A nanobody against cytochrome b-c1 complex subunit 6

The surface this nanobody covers is mostly helical, with hydrophobic side chains lying among charged ones and histidines, and it extends to the loop at the end of the chain. It belongs to cytochrome b-c1 complex subunit 6 from Tylenchoidea.

Target sequence: MSEKKYEEGVDPITFFREQCALEKKAINLKEILETCNERVRANPDSGESCHMEMTDYVHFLDHCAMPKAFKHLK

Starting nanobody: EVQLVESGGGLVQPGRSLTLSCAASGSSFSIYAYGWYRQAPGKQRELVAAIVDGEGESADSVKGRFTISRDNAKNSIYLQMNSLRPEDTALYYCARFGPFIGELDYWGQGTQVTVSS

Computed backbone of the complex, before any changes:
């Protein structure tokens, strides 16, 4: 995993969301979401949705990223 | 399928206040983070404030003057702008940060704020 330093001129929200997406927990949550998406695609009549998996991913990503990005709001 | 519509901009004198509103359509309004950006002519777009859940923060350049808030019942995000200065003149955009990284972020069309004598 490459750890990049924040550089002025870059949107801090975008930067830290990219960094947080590389964390082990984010990778796991994204795999769970992708596995759910594959299952739903394979069985479209099941009635299953992946909204909870999406919610878990977005929640982690933004709660990881926003406190870091707020330190760089100029 | 999200649409963001900003409103509340206008021409105001220095020292006055404006409230910008952003109406969001689509589902799951409450799970996403939102931000206000602005872009002045000839300058790069800059983040002004962002909110996650009920916790918002403003950029240092506007801290103490601008406050972001949200109302989940109305699917709306607000920017309260006090003590406006000519350098606040810009096109102000509301943004929702999407679930996927990169160009999946959603933006409104913008609302113009002009602060001039």
């Amino acid at each position: 995993m490459s750890e990049k330093k924040y550089e002025e001129g870059v949107d801090p929200i975008t930067f830290f969301r990219e960094q947080c997406a590389l964390e082990k927990k984010a990778i796991n949550l994204k795999e769970i979401l992708e596995t759910c998406n594959e299952r739903v695609r394979a069985n479209p009549d099941s009635g299953e949705s992946c909204h909870m998996e999406m919610t878990d991913y977005v929640h982690f990503l933004d709660h990881c990223a926003m406190p870091k990005a707020f330190k760089h709001l100029k | 399928e999200v649409q963001l519509v900003e409103s509340g901009g206008g021409l105001v004198q220095p020292g006055r206040s404006l409230t910008l509103s952003c109406a969001a359509s689509g589902s799951s309004f409450s799970i996403y983070a939102y931000g206000w950006y602005r872009q002045a002519p000839g300058k790069q777009r800059e983040l002004v404030a962002a909110i996650v859940d009920g916790e918002g923060e403003s950029a240092d350049s506007v801290k103490g003057r601008f406050t972001i808030s949200r109302d989940n019942a109305k699917n709306s995000i607000y920017l309260q702008m006090n003590s406006l200065r000519p350098e606040d003149t810009a096109l102000y955009y509301c943004a929702r940060f999407g679930p996927f990284i990169g160009e999946l972020d959603y933006w409104g069309q913008g609302t113009q704020v002009t602060v001039s004598s």

Every structure and every change in binding described here is predicted, and none is measured. Residues are numbered sequentially along each chain, not by an antibody scheme. Mutations are always in the binder, and each design is built on and compared with the reference, the best design so far.

Q: What happens with Ile101Leu, in CDR3?

A: Predicted affinity is about the same. Isoleucine lies against the target's Arg17, Glu18, Ala21 and Leu61. Its isomer leucine misses Leu61, while binder Phe100 picks up target Tyr57, perhaps an even trade. Isoleucine stays.

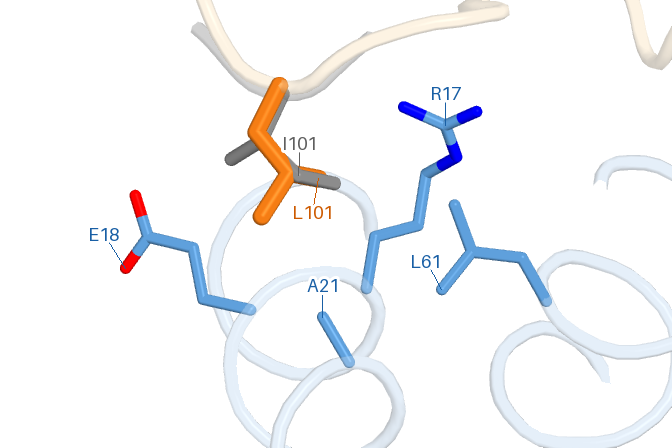
Ile101Leu beside target Arg17, Glu18, Ala21 and Leu61, with the old side chain gray, the new one orange and target residues blue. Here and below, any dashes link polar atoms that lie close in one sampled model; the text goes by what most predictions agree on, which may be fewer bonds.

Q: How does Phe97Tyr, also in CDR3, fare?

A: It ranks higher and becomes the reference. Both rings rest on target Ile13, Arg17 and Met66, and a backbone hydrogen bond between binder Asp60 and target Leu73 disappears. A hydroxyl may suit this partly polar patch, but the contacts do not explain the gain.

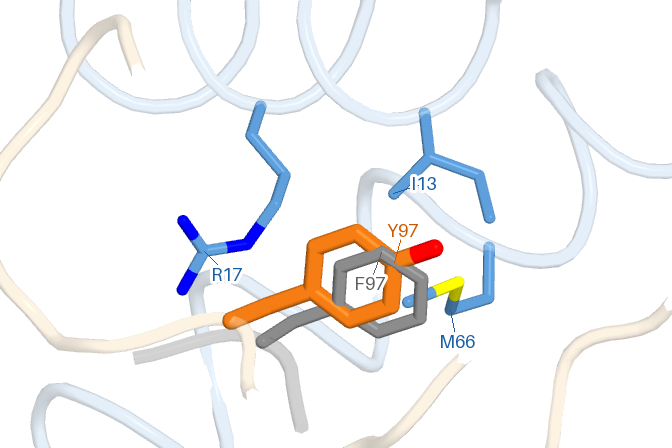
Phe97Tyr with target Ile13, Arg17 and Met66.

Q: What if Asp53Glu lengthens an acidic side chain in CDR2?

A: The ranking hardly moves. Aspartate has no stable partner in the reference, whereas glutamate reaches target His63 and hydrogen-bonds to it. That bond alone brings no evident benefit, and the reference stands.

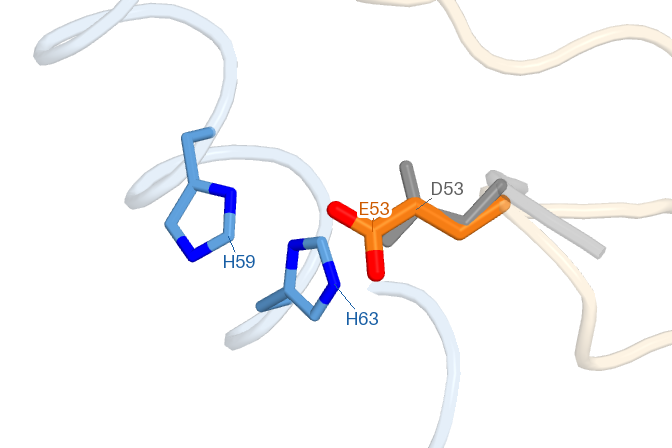
Asp53Glu with target His59 and His63.

Q: What does Asp105Pro do in CDR3?

A: It leaves predicted affinity level and is not kept. Aspartate makes no lasting contact, and proline only grazes target Thr14. The backbone of binder Pro99 gains a hydrogen bond to target Arg17, while binder Tyr97 loses target Met66.

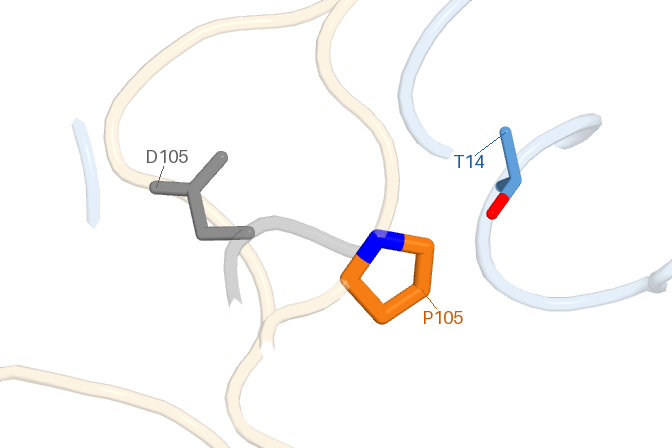
Asp105Pro near target Thr14, with the old binder laid onto the new pose.

Q: And Ile31Tyr, which puts a ring into CDR1?

A: Predicted affinity is lower. Either side chain touches target Thr55. Binder Ser27 gains a hydrogen bond to target His51, but binder Ser61 loses one to the backbone of target Lys74. The bulkier residue may shift how the nanobody sits.

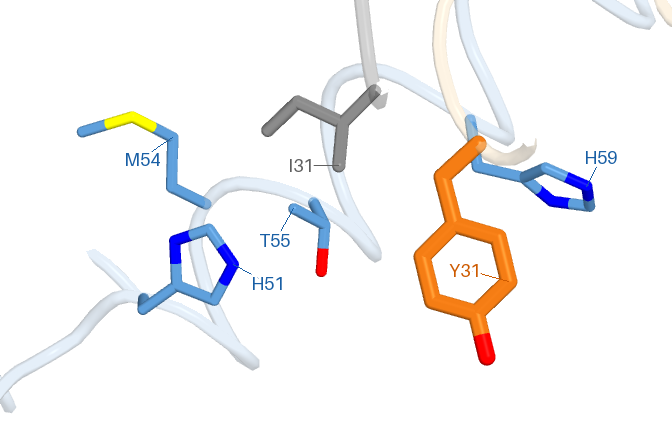
Ile31Tyr with target His51, Met54, Thr55 and His59.

Q: Where does Glu55Ile, removing a charge from CDR2, rank?

A: Alongside the reference, which is retained. Both residues merely brush target Phe70, so the new hydrophobic side chain probably buries too little to matter.

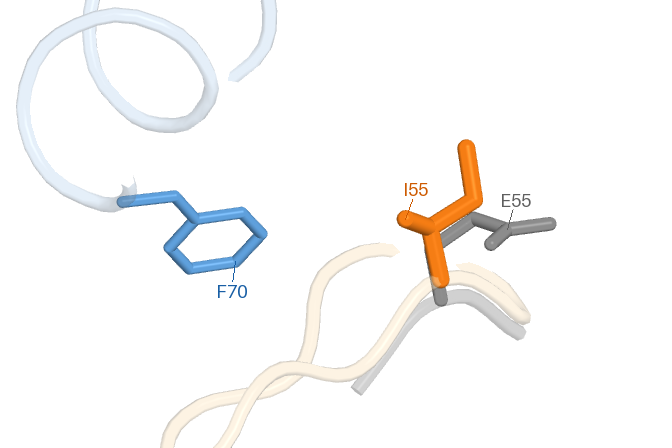
Glu55Ile near target Phe70.

Q: What follows from Gly98Glu in CDR3?

A: Predicted affinity is far lower. The backbone hydrogen bond to target Arg17 survives, but binder Pro99 moves from target Met54 to Val58, and binder Tyr32 loses its hold on that valine. The loop may need the small size or flexibility of glycine.

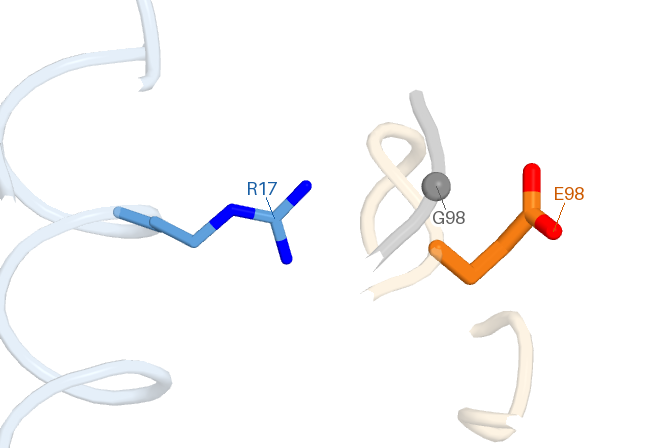
Gly98Glu with target Arg17.

Q: How about Tyr97Glu, one position earlier?

A: This design ranks lower. Glutamate keeps target Arg17 and hydrogen-bonds to target Thr14, but gives up the ring's contacts with Ile13 and Met66. It also brings a negative charge near target Asp11. Lost hydrophobic contact and repulsion plausibly both contribute.

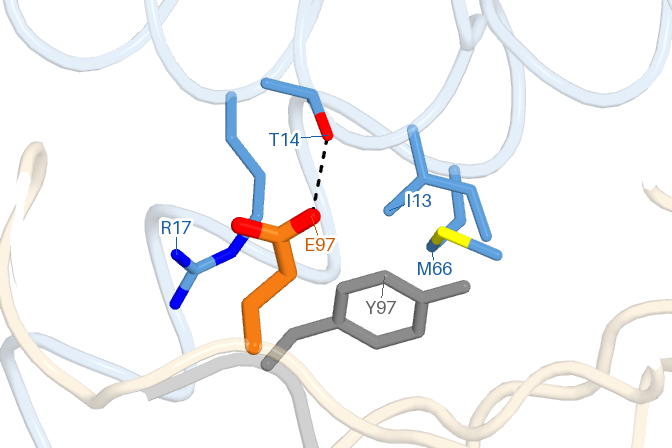
Tyr97Glu with target Ile13, Thr14, Arg17 and Met66.

Q: What comes of Ser58Tyr/Phe100Tyr/Ile101Pro, spanning CDR2 and CDR3?

A: Predicted affinity is essentially unchanged, so the reference stays. Position 58 trades a faint touch on target Leu73 for one on Phe70. Where Phe100 has no steady partner, Tyr100 meets target Lys30, Leu33 and Tyr57, and hydrogen-bonds to Glu34 and, through its backbone, Arg17. Proline keeps isoleucine's partners. Losses at target Leu73 and Lys74 may offset the gains, though the separate effects are hidden.

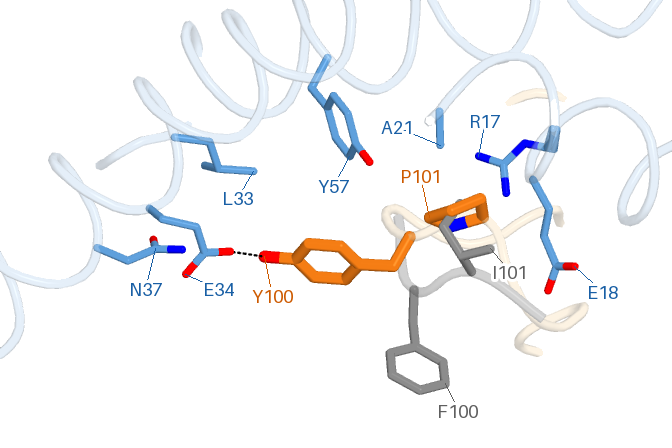
Ile101Pro and Phe100Tyr with target Arg17, Glu18, Ala21, Leu33, Glu34 and Tyr57.

Q: And Ser58Tyr/Pro99Ala/Ile101Val, in the same loops?

A: The combination ranks lower. Tyr58 again skims target Phe70. Ala99 exchanges proline's contact with target Met54 for Val58 and a backbone hydrogen bond to Arg17. Of isoleucine's partners, Val101 retains only target Glu18. The smaller CDR3 side chains probably cover this surface less well, but neither can be blamed alone.

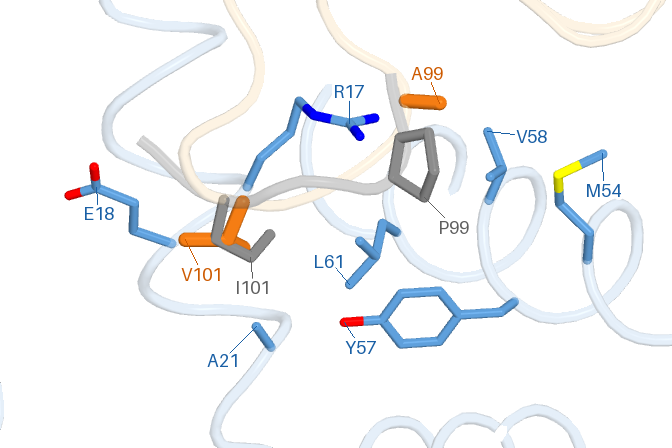
Pro99Ala and Ile101Val with target Arg17, Glu18, Ala21, Met54, Val58 and Leu61.

Q: How does Tyr32Met/Tyr97Arg/Ile101Tyr, in CDR1 and CDR3, compare?

A: It ranks far lower. Met32 loses tyrosine's contact with target Val58. Arg97 forms a salt bridge with target Asp11 but leaves Met66, and Tyr101 touches only target Glu18. The new charge pair apparently cannot repay the packing lost across these sites.

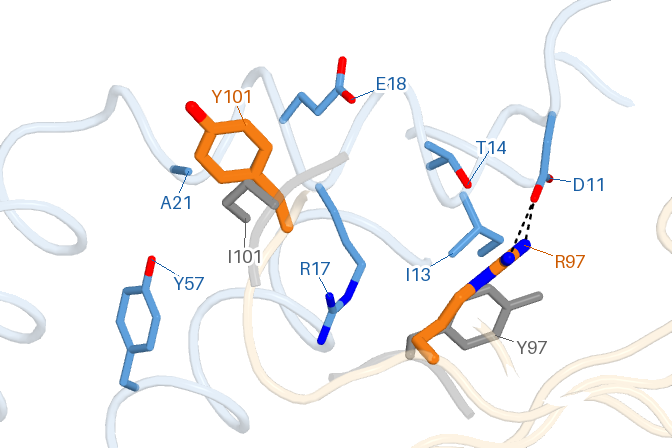
Tyr97Arg and Ile101Tyr with target Asp11, Ile13, Arg17, Glu18 and Ala21.

Q: What does Tyr97Met do on its own?

A: Predicted affinity is much lower. Methionine still reaches target Ile13 and Arg17 but not Met66, and binder Asp60 loses its backbone hydrogen bond with target Lys74. A flexible hydrophobic chain seems a poor substitute for a broad, rigid ring.

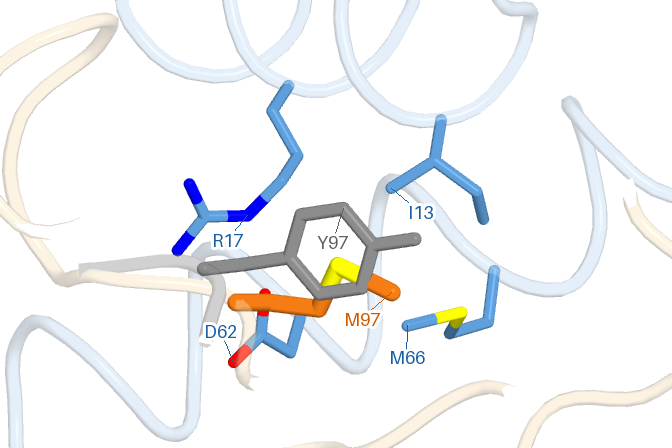
Tyr97Met with target Ile13, Arg17, Asp62 and Met66.

Q: What about Gly98Gln, which adds an uncharged side chain?

A: It ranks lower. As with glutamate, the backbone bond to target Arg17 persists and binder Pro99 gains target Val58. Charge therefore seems not to be the whole problem, and the side chain itself may disturb the loop.

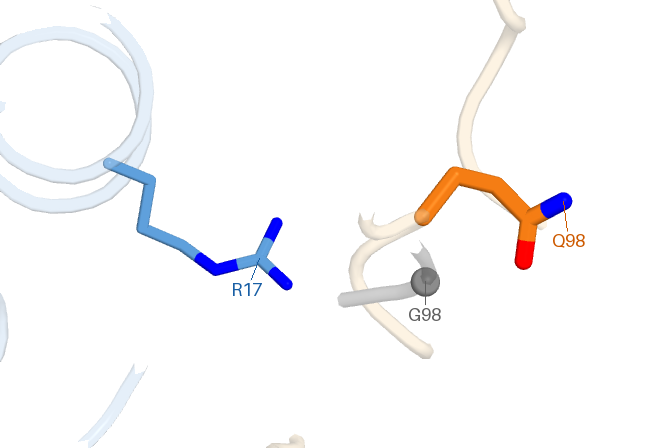
Gly98Gln with target Arg17.

Q: Where does Ile31Thr/Tyr32Val/Glu57Ile, in CDR1 and CDR2, land?

A: Lower than the reference. Thr31 keeps target Thr55, while Val32 lets go of Val58. Glu57 lies on target Phe70 and Leu73, whereas Ile57 covers Met66, Pro67 and Phe70. That looks chemically suitable, but binder Asp60 and Ser61 lose their backbone bonds with target Lys74. Which mutation is responsible remains open.

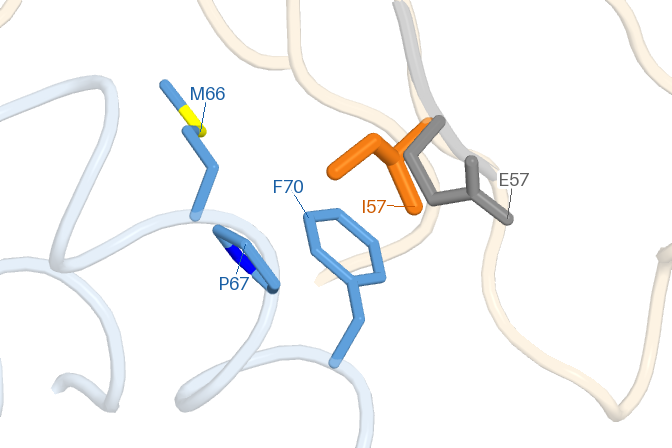
Glu57Ile with target Met66, Pro67 and Phe70, the old binder laid onto the new pose.

Q: What happens with Asp53Glu/Glu57Tyr/Ser58Tyr, all in CDR2?

A: Predicted affinity is higher, and all three pass into the new reference. Unlike aspartate, Glu53 touches target His59 and hydrogen-bonds to His63. Binder Tyr57 leaves target Leu73 and spreads over Met66, Pro67 and Phe70, a nonpolar patch that should suit a ring better than a carboxylate. Tyr58 only grazes that phenylalanine. Since Asp53Glu alone is neutral, Glu57Tyr is a plausible contributor, but no design isolates it.

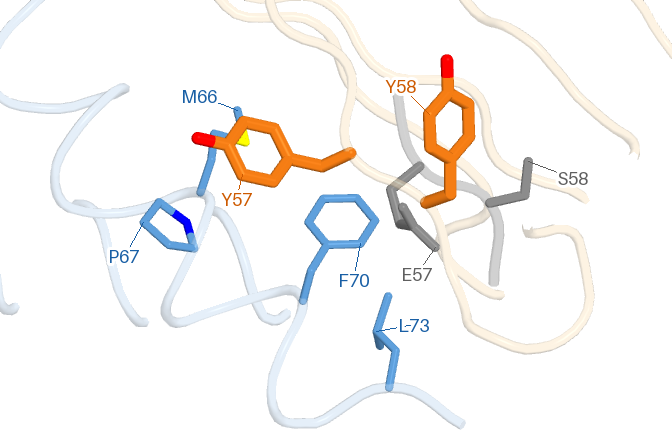
Glu57Tyr and Ser58Tyr with target Met66, Pro67, Phe70 and Leu73.

Q: How does Tyr97Leu fare in this background?

A: It ranks lower. Leucine keeps target Ile13 and makes a backbone hydrogen bond to Arg17, but lacks the ring's packing against Arg17 and Met66. Like methionine, it appears unable to span the patch.

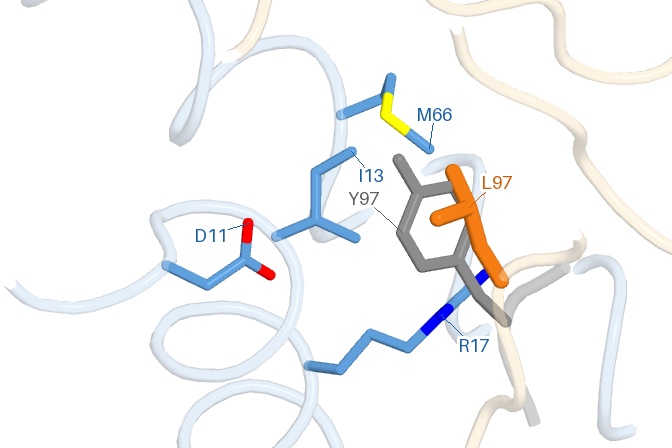
Tyr97Leu with target Asp11, Ile13, Arg17 and Met66.

Q: What does Ile101Pro do by itself?

A: Predicted affinity is higher, making this the reference. Proline holds target Arg17, Glu18, Ala21 and Leu61 as isoleucine does, and adds a backbone hydrogen bond to Arg17. The backbone of binder Ile31 also bonds to target His59. Proline may steady the loop in a fitting shape. Its earlier, neutral appearance involves other mutations and another reference, so context may matter.

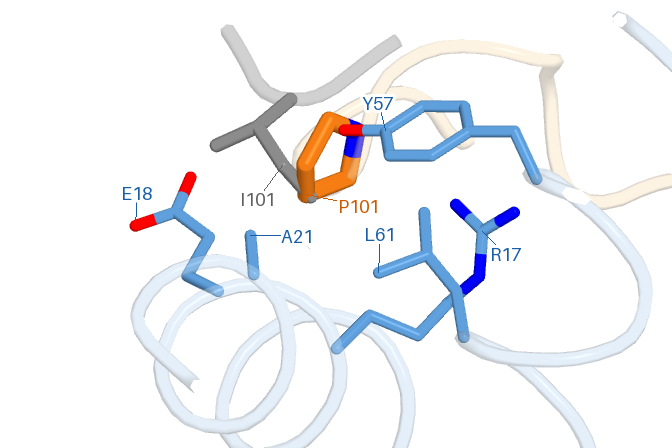
Ile101Pro with target Arg17, Glu18, Ala21, Tyr57 and Leu61.

Q: And Pro101Trp, at the same position?

A: The design ranks lower. Tryptophan touches only target Glu18, giving up Ala21, Leu61 and both the packing and the hydrogen bond at Arg17. It is probably too large to settle where proline sits.

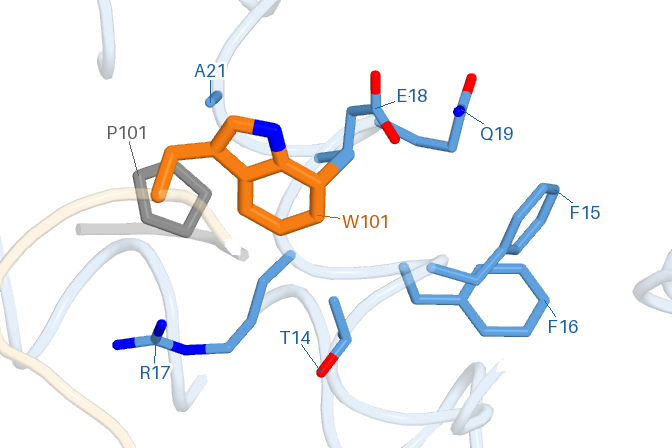
Pro101Trp with target Thr14, Arg17, Glu18 and Ala21.

Q: What does Phe100Tyr do by itself in CDR3?

A: Predicted affinity holds steady, and phenylalanine stays. Both residues bond to target Arg17 through the backbone. Tyrosine adds contacts with target Lys30, Leu33 and Tyr57 and a hydrogen bond to Glu34. Why these bring no gain is unclear, though taking polar groups out of water has a cost.

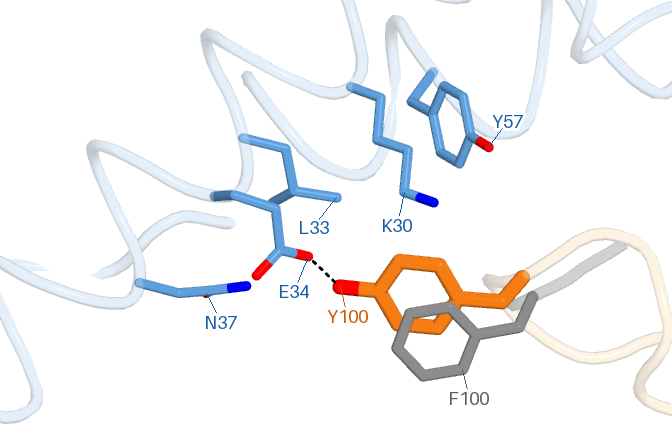
Phe100Tyr with target Lys30, Leu33, Glu34, Asn37 and Tyr57.

The best design overall carries Asp53Glu/Glu57Tyr/Ser58Tyr/Phe97Tyr/Ile101Pro. It ranks far higher than the starting nanobody, and its interface is predicted with confidence.

Final sequence: EVQLVESGGGLVQPGRSLTLSCAASGSSFSIYAYGWYRQAPGKQRELVAAIVEGEGYYADSVKGRFTISRDNAKNSIYLQMNSLRPEDTALYYCARYGPFPGELDYWGQGTQVTVSS

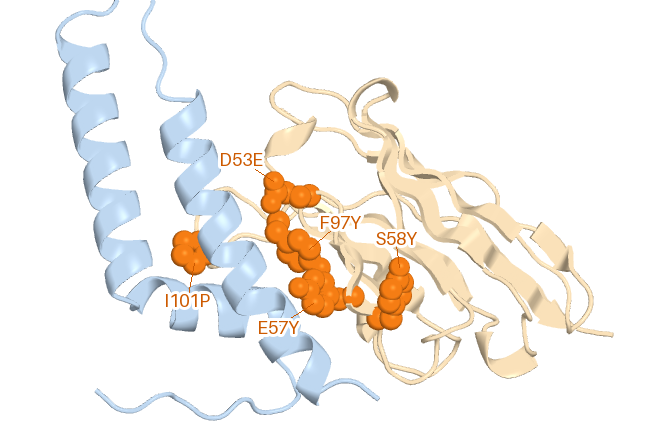
The final complex, with the target pale blue, the binder pale orange and the side chains that differ from the start as orange spheres.

In CDR3, the predictions favor a close fit around target Arg17. That means an aromatic ring at binder position 97, preferably tyrosine, spanning target Ile13 and Met66, and glycine at 98. At 101 they favor a compact residue that reaches target Ala21 and Leu61, with proline the best of those tried.

In CDR2 they favor Glu53, Tyr57 and Tyr58 as a set, placing an acid by target His59 and His63 and a ring over Met66, Pro67 and Phe70. In CDR1, isoleucine is preferred to tyrosine at 31. The framework also carries part of the modelled interface: binder Tyr37 bonds to target Asp11, binder Leu47 lies among hydrophobic residues, and binder Asp60 and Ser61 pair with the backbone of target Lys74.

The predictions argue against replacing the ring at 97, adding a long polar side chain at 98, or putting a bulky aromatic at 101. They also give little reason to trade close packing for an extra hydrogen bond or salt bridge.